# Designing a nanobody against an ester cyclase

The target is an ester cyclase from Actinomycetes: MPQESELKTRVRQVWHAVWDDGDVDALDSLLADDFERTAHGSTHPLSAAEFKDAVRTTREAFPDLTTTVEDLIEQDGHLAIYWSSTGTHRNEFFGVPATNRQVNTYGSNFCTFTDGRLSKERVTWDPRQLLTALGITSLGDD

The starting binder is a nanobody, numbered sequentially along its chain: DVQLQASGGGSVQAGGSLRLSCVASQNVSDFYAMGWYRQVPGSQRERVALIIFGIIDYAGSVEGRFTISRDNAKNSIYLQMNNLKPEDSAVYYCRAYYARSYWGQGTQVTVSS

A model of the two together, with the target as the first chain:
Amino acid sequence: MPQESELKTRVRQVWHAVWDDGDVDALDSLLADDFERTAHGSTHPLSAAEFKDAVRTTREAFPDLTTTVEDLIEQDGHLAIYWSSTGTHRNEFFGVPATNRQVNTYGSNFCTFTDGRLSKERVTWDPRQLLTALGITSLGDD
Amino acid sequence: DVQLQASGGGSVQAGGSLRLSCVASQNVSDFYAMGWYRQVPGSQRERVALIIFGIIDYAGSVEGRFTISRDNAKNSIYLQMNNLKPEDSAVYYCRAYYARSYWGQGTQVTVSS
């Protein structure tokens, strides 16, 4: 039977509450006061409040969002999360009107913990699967 | 917080051109999407042009006549509007999308016959 560290168990629980259930305030038990999230393609870190907004925005567009933590790797106060998500595009997202298409995406997060709290999170994901599912792709067709 | 300032509206006769500008309070390359919307009184805002993850999309009604562009050095996006029609008359808004969406104040475009 697999055994996980207390940290991994806590991250799985908070991640599910936040992304699958929309309980963004569950982040309060995990995030450090100076938390920063750097999303792919941006040099402007998100604060905890901005991260909560990003979750709300995502779940508003994909009300049936389901996220799977595929794997967690922990070493020396760092945690790597490999995840996948699926949802149906029911409302506007990033200026794109609802398409009612199912969207699948994958990504990874590299997390740094300080004094038992998540202080930095770097997110890497490829938006091309999202853009393809939304019908907004044009590469090499110009 | 993110601030967007749109400008460049005005009055022009049909067939004319206008160039709208939107200046952001941070690097425009940091947004997942930016674009232009327009609204006539009594209607919903409609998307005109969008840059999303570096990909450009236009509403069918303006494709071939309008061009959206980005100037990272000036933290700005632009909308070049050519061959303007009376149906293009509206208040134009810029929008940026990051943690949530942010709107600029509108700039009026009026196209007379």

All structures and binding outcomes here are computed predictions, not measurements.

## The binder's CDR3 loop

Is the Y97W variant expected to keep, gain or lose binding? It is likely to gain, and becomes the running best. In CDR3, tyrosine lies against target T57 and F94, while tryptophan covers F94 and G95. Its broader ring may suit this loop better. Binder A99 also gains a backbone hydrogen bond to target A54.

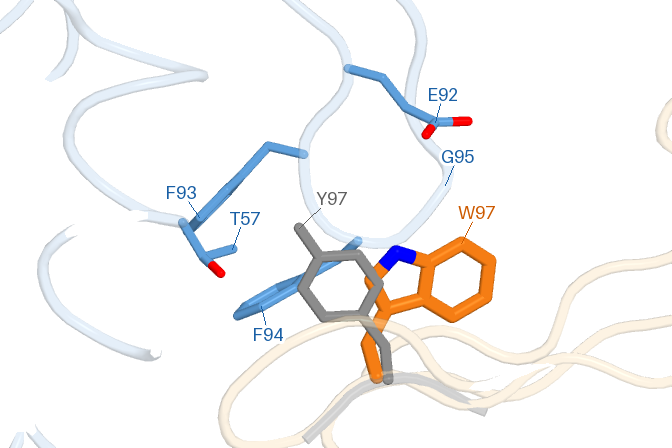
Y97W near target T57, F94 and G95, with the old side chain gray, the new one orange and target residues blue. Only one of the repeated predictions is pictured each time, with dashes for its possible hydrogen bonds; the description keeps to bonds found in a majority of the models.

Is A99E a gain-of-affinity substitution? No, predicted affinity falls, and it is dropped. Alanine touches target E50 and makes backbone hydrogen bonds with A54 and T57. Glutamate gives these up for contact with target L46 and a salt bridge to R37, while binder Y98 loses its hydrogen bonds to target S42 and H44. The new charge pair apparently does not repay these losses.

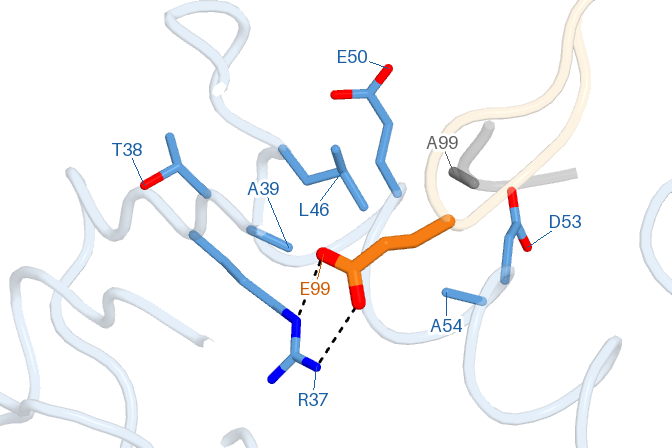
A99E with target R37, L46, E50 and A54.

Does the Y98R/A99E variant hold the target more tightly? Seemingly yes: its modelled grip improves, and both substitutions join the running best. Tyrosine 98 hydrogen-bonds to target S42 and the H44 backbone; arginine bonds to H44 and forms a salt bridge with E50. Binder E99 now keeps alanine's backbone bonds and rests on target L46, E50, D53 and A54. Since A99E alone fares worse, arginine makes the difference here, perhaps by offsetting the crowded negative charges.

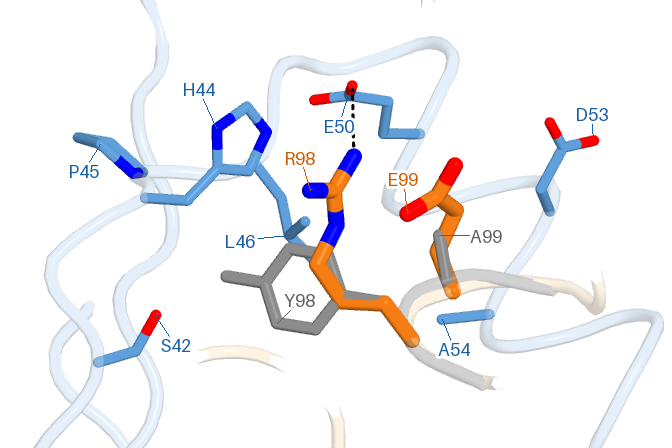
Y98R/A99E with target S42, H44, E50 and D53.

## CDR1 and CDR2 at the target's hydrophobic patch

What does A33F/I55T do to binding? It weakens predicted binding greatly and is discarded. In the running best, A33 in CDR1 touches target F94, and I55 in CDR2 touches target I136 and L139. The variant has no reliably placed complex, so contacts cannot explain the loss, and neither substitution can be singled out.

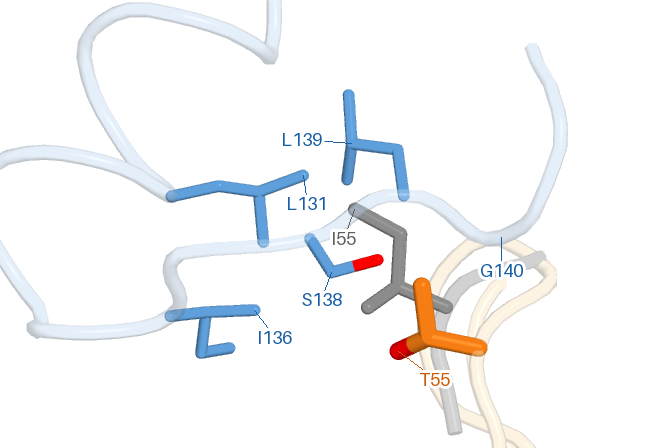
I55T with target L131, I136 and L139.

Should A33H/I55K be expected to keep, gain or lose binding? It is likely to lose a great deal, and is set aside. Histidine retains alanine's contact with target F94 and adds a hydrogen bond to its backbone, but binder R47 and L50 lose hold of target G95. Lysine only grazes target I136 and L139, where isoleucine sits snugly. Bulk at 33, charge at 55 or both could be responsible.

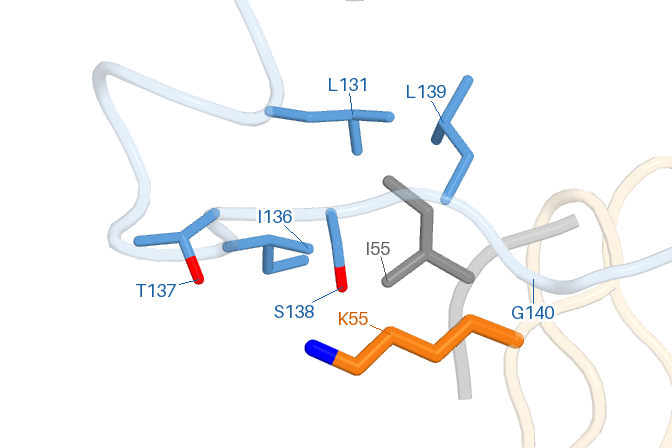
I55K with target I136, S138, L139 and G140.

## Around target H44 and E50

Does N27S/R98Y raise affinity? No, computed affinity drops sharply, so the running best stands. In CDR1, serine loses asparagine's hydrogen bond to target T43. Tyrosine at 98 lies on target A39, S42 and L46 and bonds to the A39 backbone, giving up arginine's links to H44 and E50. Either substitution could contribute.

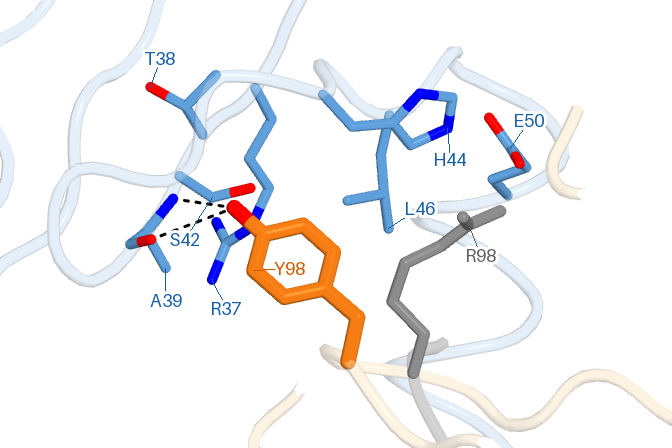
R98Y with target A39, S42, H44, L46 and E50.

Does the R98F variant grip more tightly? Seemingly not; its predicted grip is far looser, and arginine stays. Phenylalanine still touches target H44 but can supply neither the hydrogen bond to it nor the salt bridge to E50. Binder N27 also loses its bond to target T43. Nonpolar contact alone seems insufficient here.

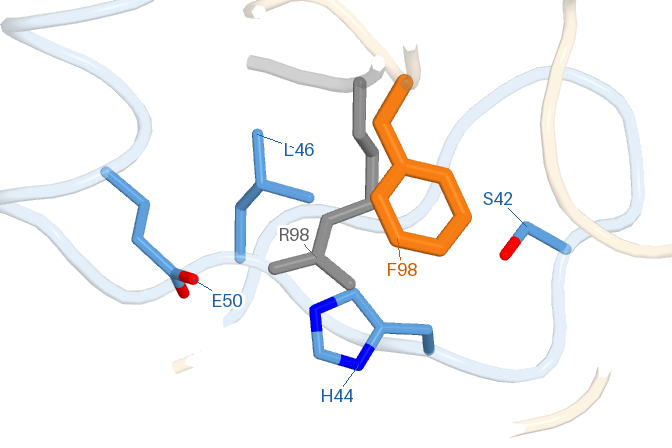
R98F with target H44 and E50.

How does R98H affect binding? Modelled binding is much weaker, and the substitution is dropped. Histidine hydrogen-bonds to target S42 and touches L46, in place of arginine's links to H44 and E50. Being shorter and usually neutral, it is probably a poor substitute for a long, positive side chain.

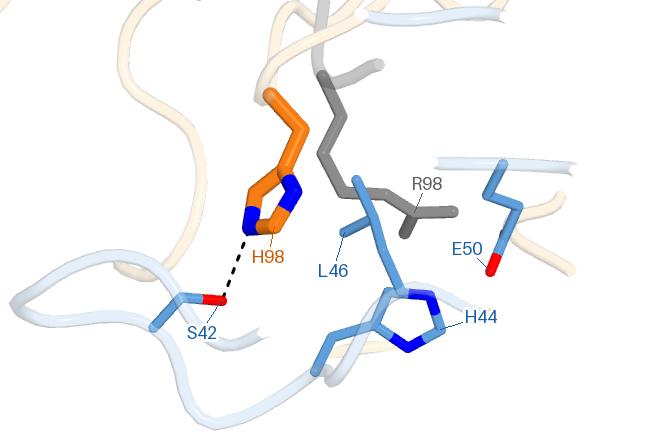
R98H with target S42, H44, L46 and E50.

## Across the three CDR loops

Is D30A/E99Y likely to keep, gain or lose binding? It is predicted to lose heavily and is not kept. In CDR1, alanine touches target H44 but forfeits aspartate's hydrogen bonds to S42 and T43. Tyrosine at 99 still meets target E50, D53 and A54, but lacks glutamate's L46 contact and A54 backbone bond. Binder R98 also leaves target H44. The two effects cannot be separated.

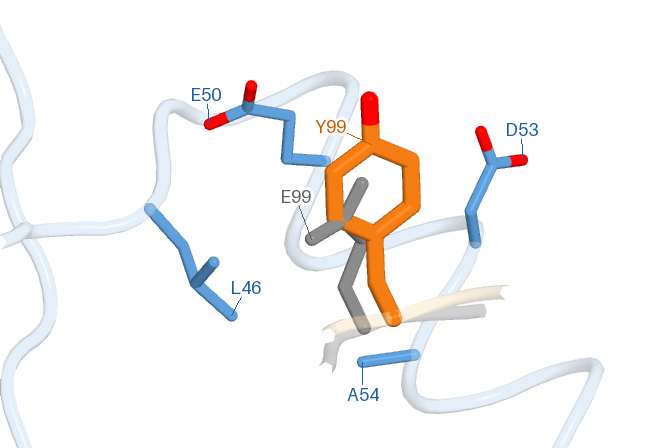
E99Y with target L46, E50, D53 and A54.

Is I56L/W97F a gain-of-affinity pair? No, predicted affinity is about the same, and the running best is unchanged. Neither residue at CDR2 position 56 makes lasting contact with the target. Phenylalanine at 97 covers target F94 and G95 as tryptophan does, suggesting that either aromatic ring can serve.

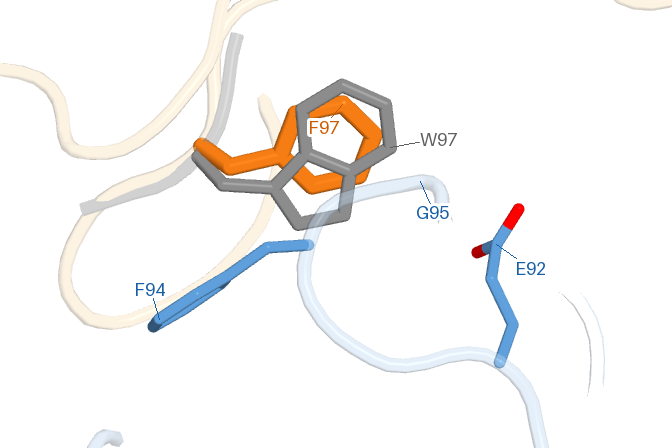
W97F with target E92, F94 and G95.

Does the E99S variant hold on more firmly? Apparently not; its computed grip loosens, and glutamate stays. Serine removes the like-charge encounter with target E50 and D53, but also loses contact with L46 and D53 and the backbone bond to A54. Glutamate's fit may outweigh its electrostatic cost when binder R98 is alongside.

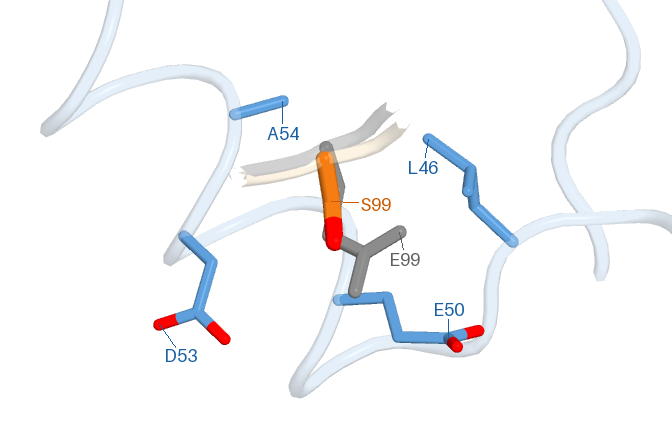
E99S with target L46, E50, D53 and A54.

What does I55A do to binding? Nothing notable: predicted binding holds steady, and isoleucine is retained. Alanine merely brushes target L131, I136 and S138, whereas isoleucine rests against I136 and L139. That hydrophobic contact evidently contributes little.

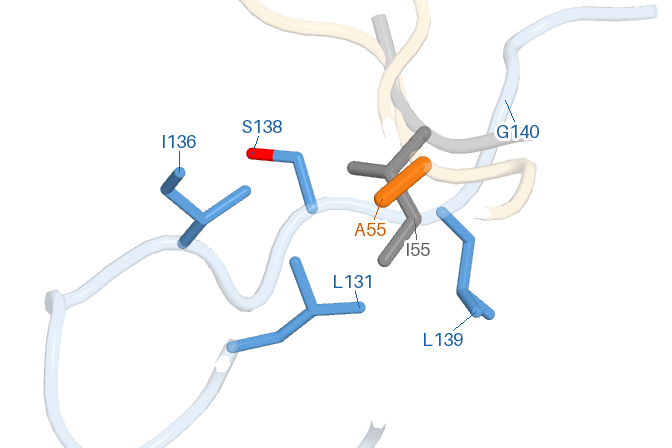
I55A with target L131, I136, S138 and L139.

Is I56L alone expected to keep, gain or lose binding? It is likely to keep about the same binding, and is not adopted. Neither isoleucine nor leucine engages the target consistently, so exchanging these similar side chains probably leaves the interface undisturbed.

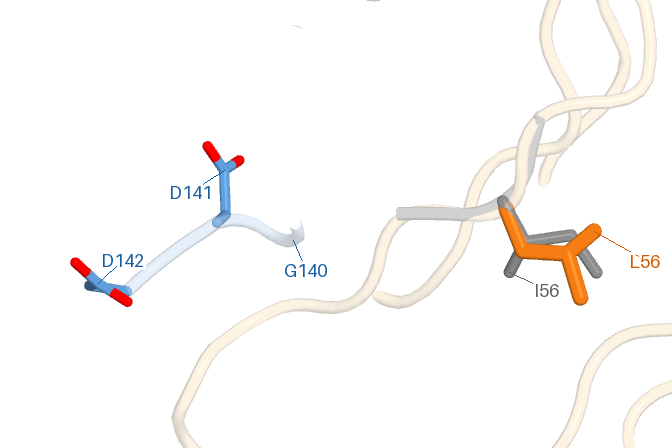
I56L with target G140, D141 and D142.

Does E99K increase affinity? No, predicted affinity falls steeply, and the substitution is discarded. Lysine might seem a natural partner for target E50 and D53, which glutamate lies against, yet the variant finds no dependable binding position. There are thus no new contacts to explain the result, though a positive charge between binder R98 and R100 may be unfavorable.

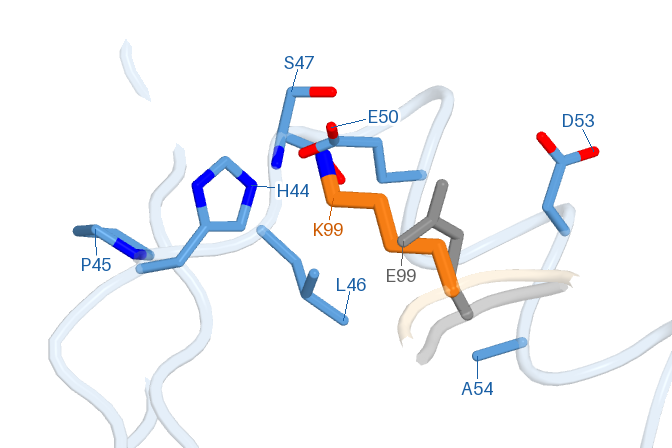
E99K laid onto the earlier design's pose, with target L46, E50, D53 and A54.

## Beside target F94 and I136

Does the A33L variant cling more tightly? Seemingly not; its modelled grip weakens, and alanine stays. Leucine touches target F94 as alanine does, but the binder shifts. Binder R47 and L50 lose target G95, and binder I52 loses target L131. The larger side chain probably pushes its neighbors out of place.

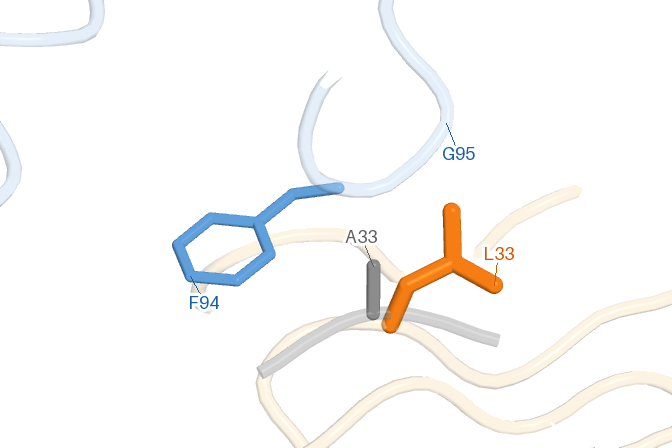
A33L with target F94 and G95.

What effect does D57Q have on binding? It strengthens predicted binding and enters the running best. Aspartate at this CDR2 position has no persistent target contact, and glutamine only skims target I136. The contacts do not explain the gain, although shedding a negative charge near a hydrophobic patch might help.

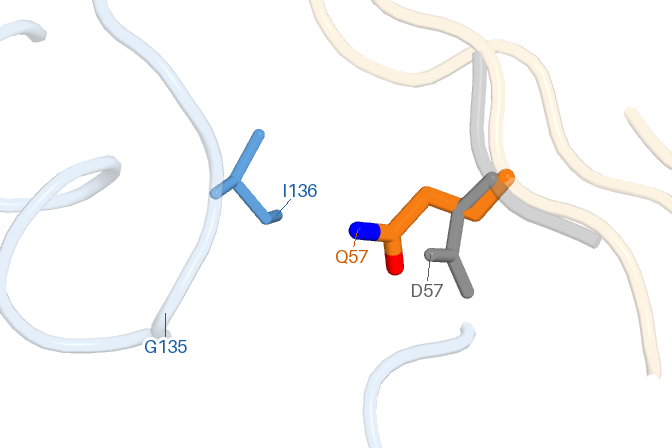
D57Q with target G135 and I136.

Would I55L/R98V be expected to keep, gain or lose binding? It is likely to lose much of it, and is dropped. Leucine keeps isoleucine's contact with target I136 but not L139. Valine hardly reaches the target, abandoning arginine's links to H44 and E50, while binder E99 pairs with target R37. Earlier single substitutions make position 98 the likelier cause, though this pair cannot prove it.

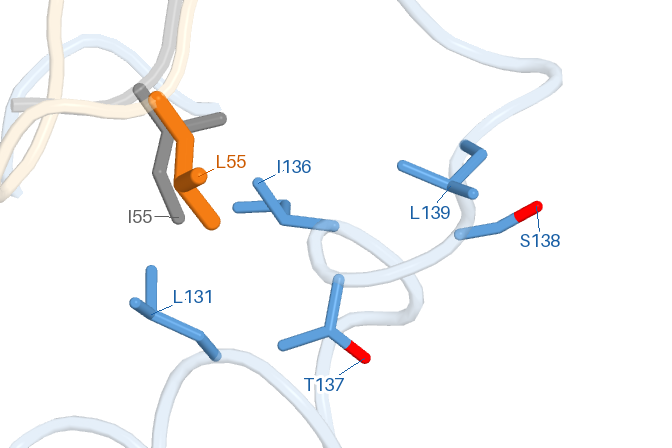
I55L with target L131, I136 and L139.

Is A33I an affinity-raising substitution? No, computed affinity is far lower, and alanine remains. Isoleucine still touches target F94, but binder R47 and L50 lose target G95, and binder I55 loses target I136. As with leucine, extra bulk seems to disrupt the surrounding contacts.

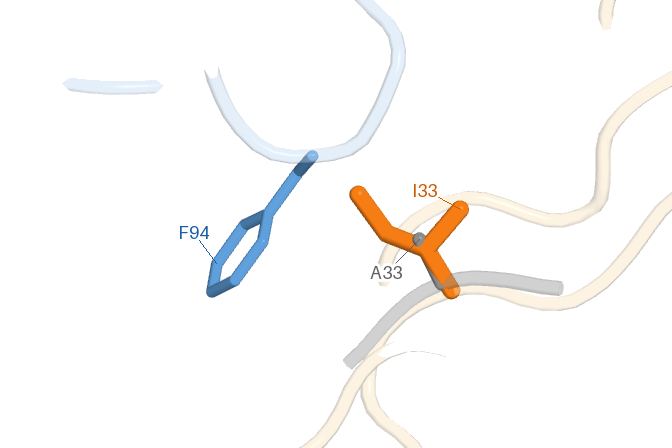
A33I with target F94.

## What this target wants from a binder

The best design carries D57Q/Y97W/Y98R/A99E and is predicted to bind far better than the starting nanobody, with a confidently modelled interface.

Its sequence is: DVQLQASGGGSVQAGGSLRLSCVASQNVSDFYAMGWYRQVPGSQRERVALIIFGIIQYAGSVEGRFTISRDNAKNSIYLQMNNLKPEDSAVYYCRAWRERSYWGQGTQVTVSS

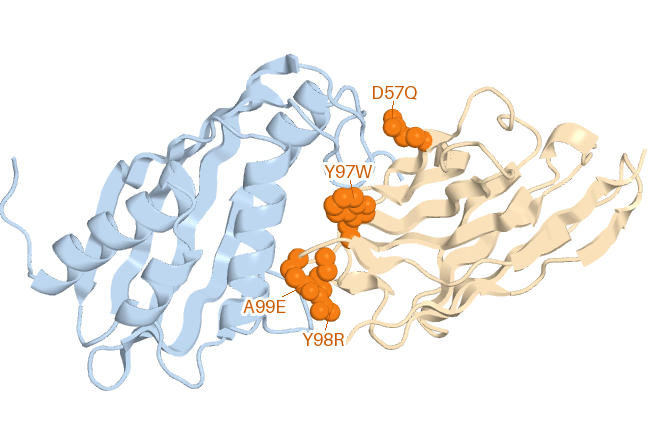
The whole final complex, with the target pale blue, the binder pale orange and side chains that differ from the start as orange spheres.

In CDR3, the predictions favor a tryptophan or possibly phenylalanine at 97, covering target F94 and G95, and arginine at 98, linking target H44 and E50. With that arginine present, glutamate at 99 is preferred over serine and especially lysine, despite the acidic target residues nearby. Binder R95 and R100 form salt bridges with target E92 and D53, though neither was varied.

In CDR1, the predictions favor a small alanine at 33, beside target F94. Binder N27 and D30 hydrogen-bond to the target loop around T43 and appear worth keeping, although each was replaced only alongside another substitution.

In CDR2, the unvaried I52 and F53 provide hydrophobic contact, together covering target F94, W125, P127, L131 and I136. Position 55 tolerates alanine, 56 tolerates leucine, and glutamine is favored over aspartate at 57.

The predictions argue against added bulk at binder position 33, against losing the arginine at 98, and against choosing the residue at 99 by charge alone.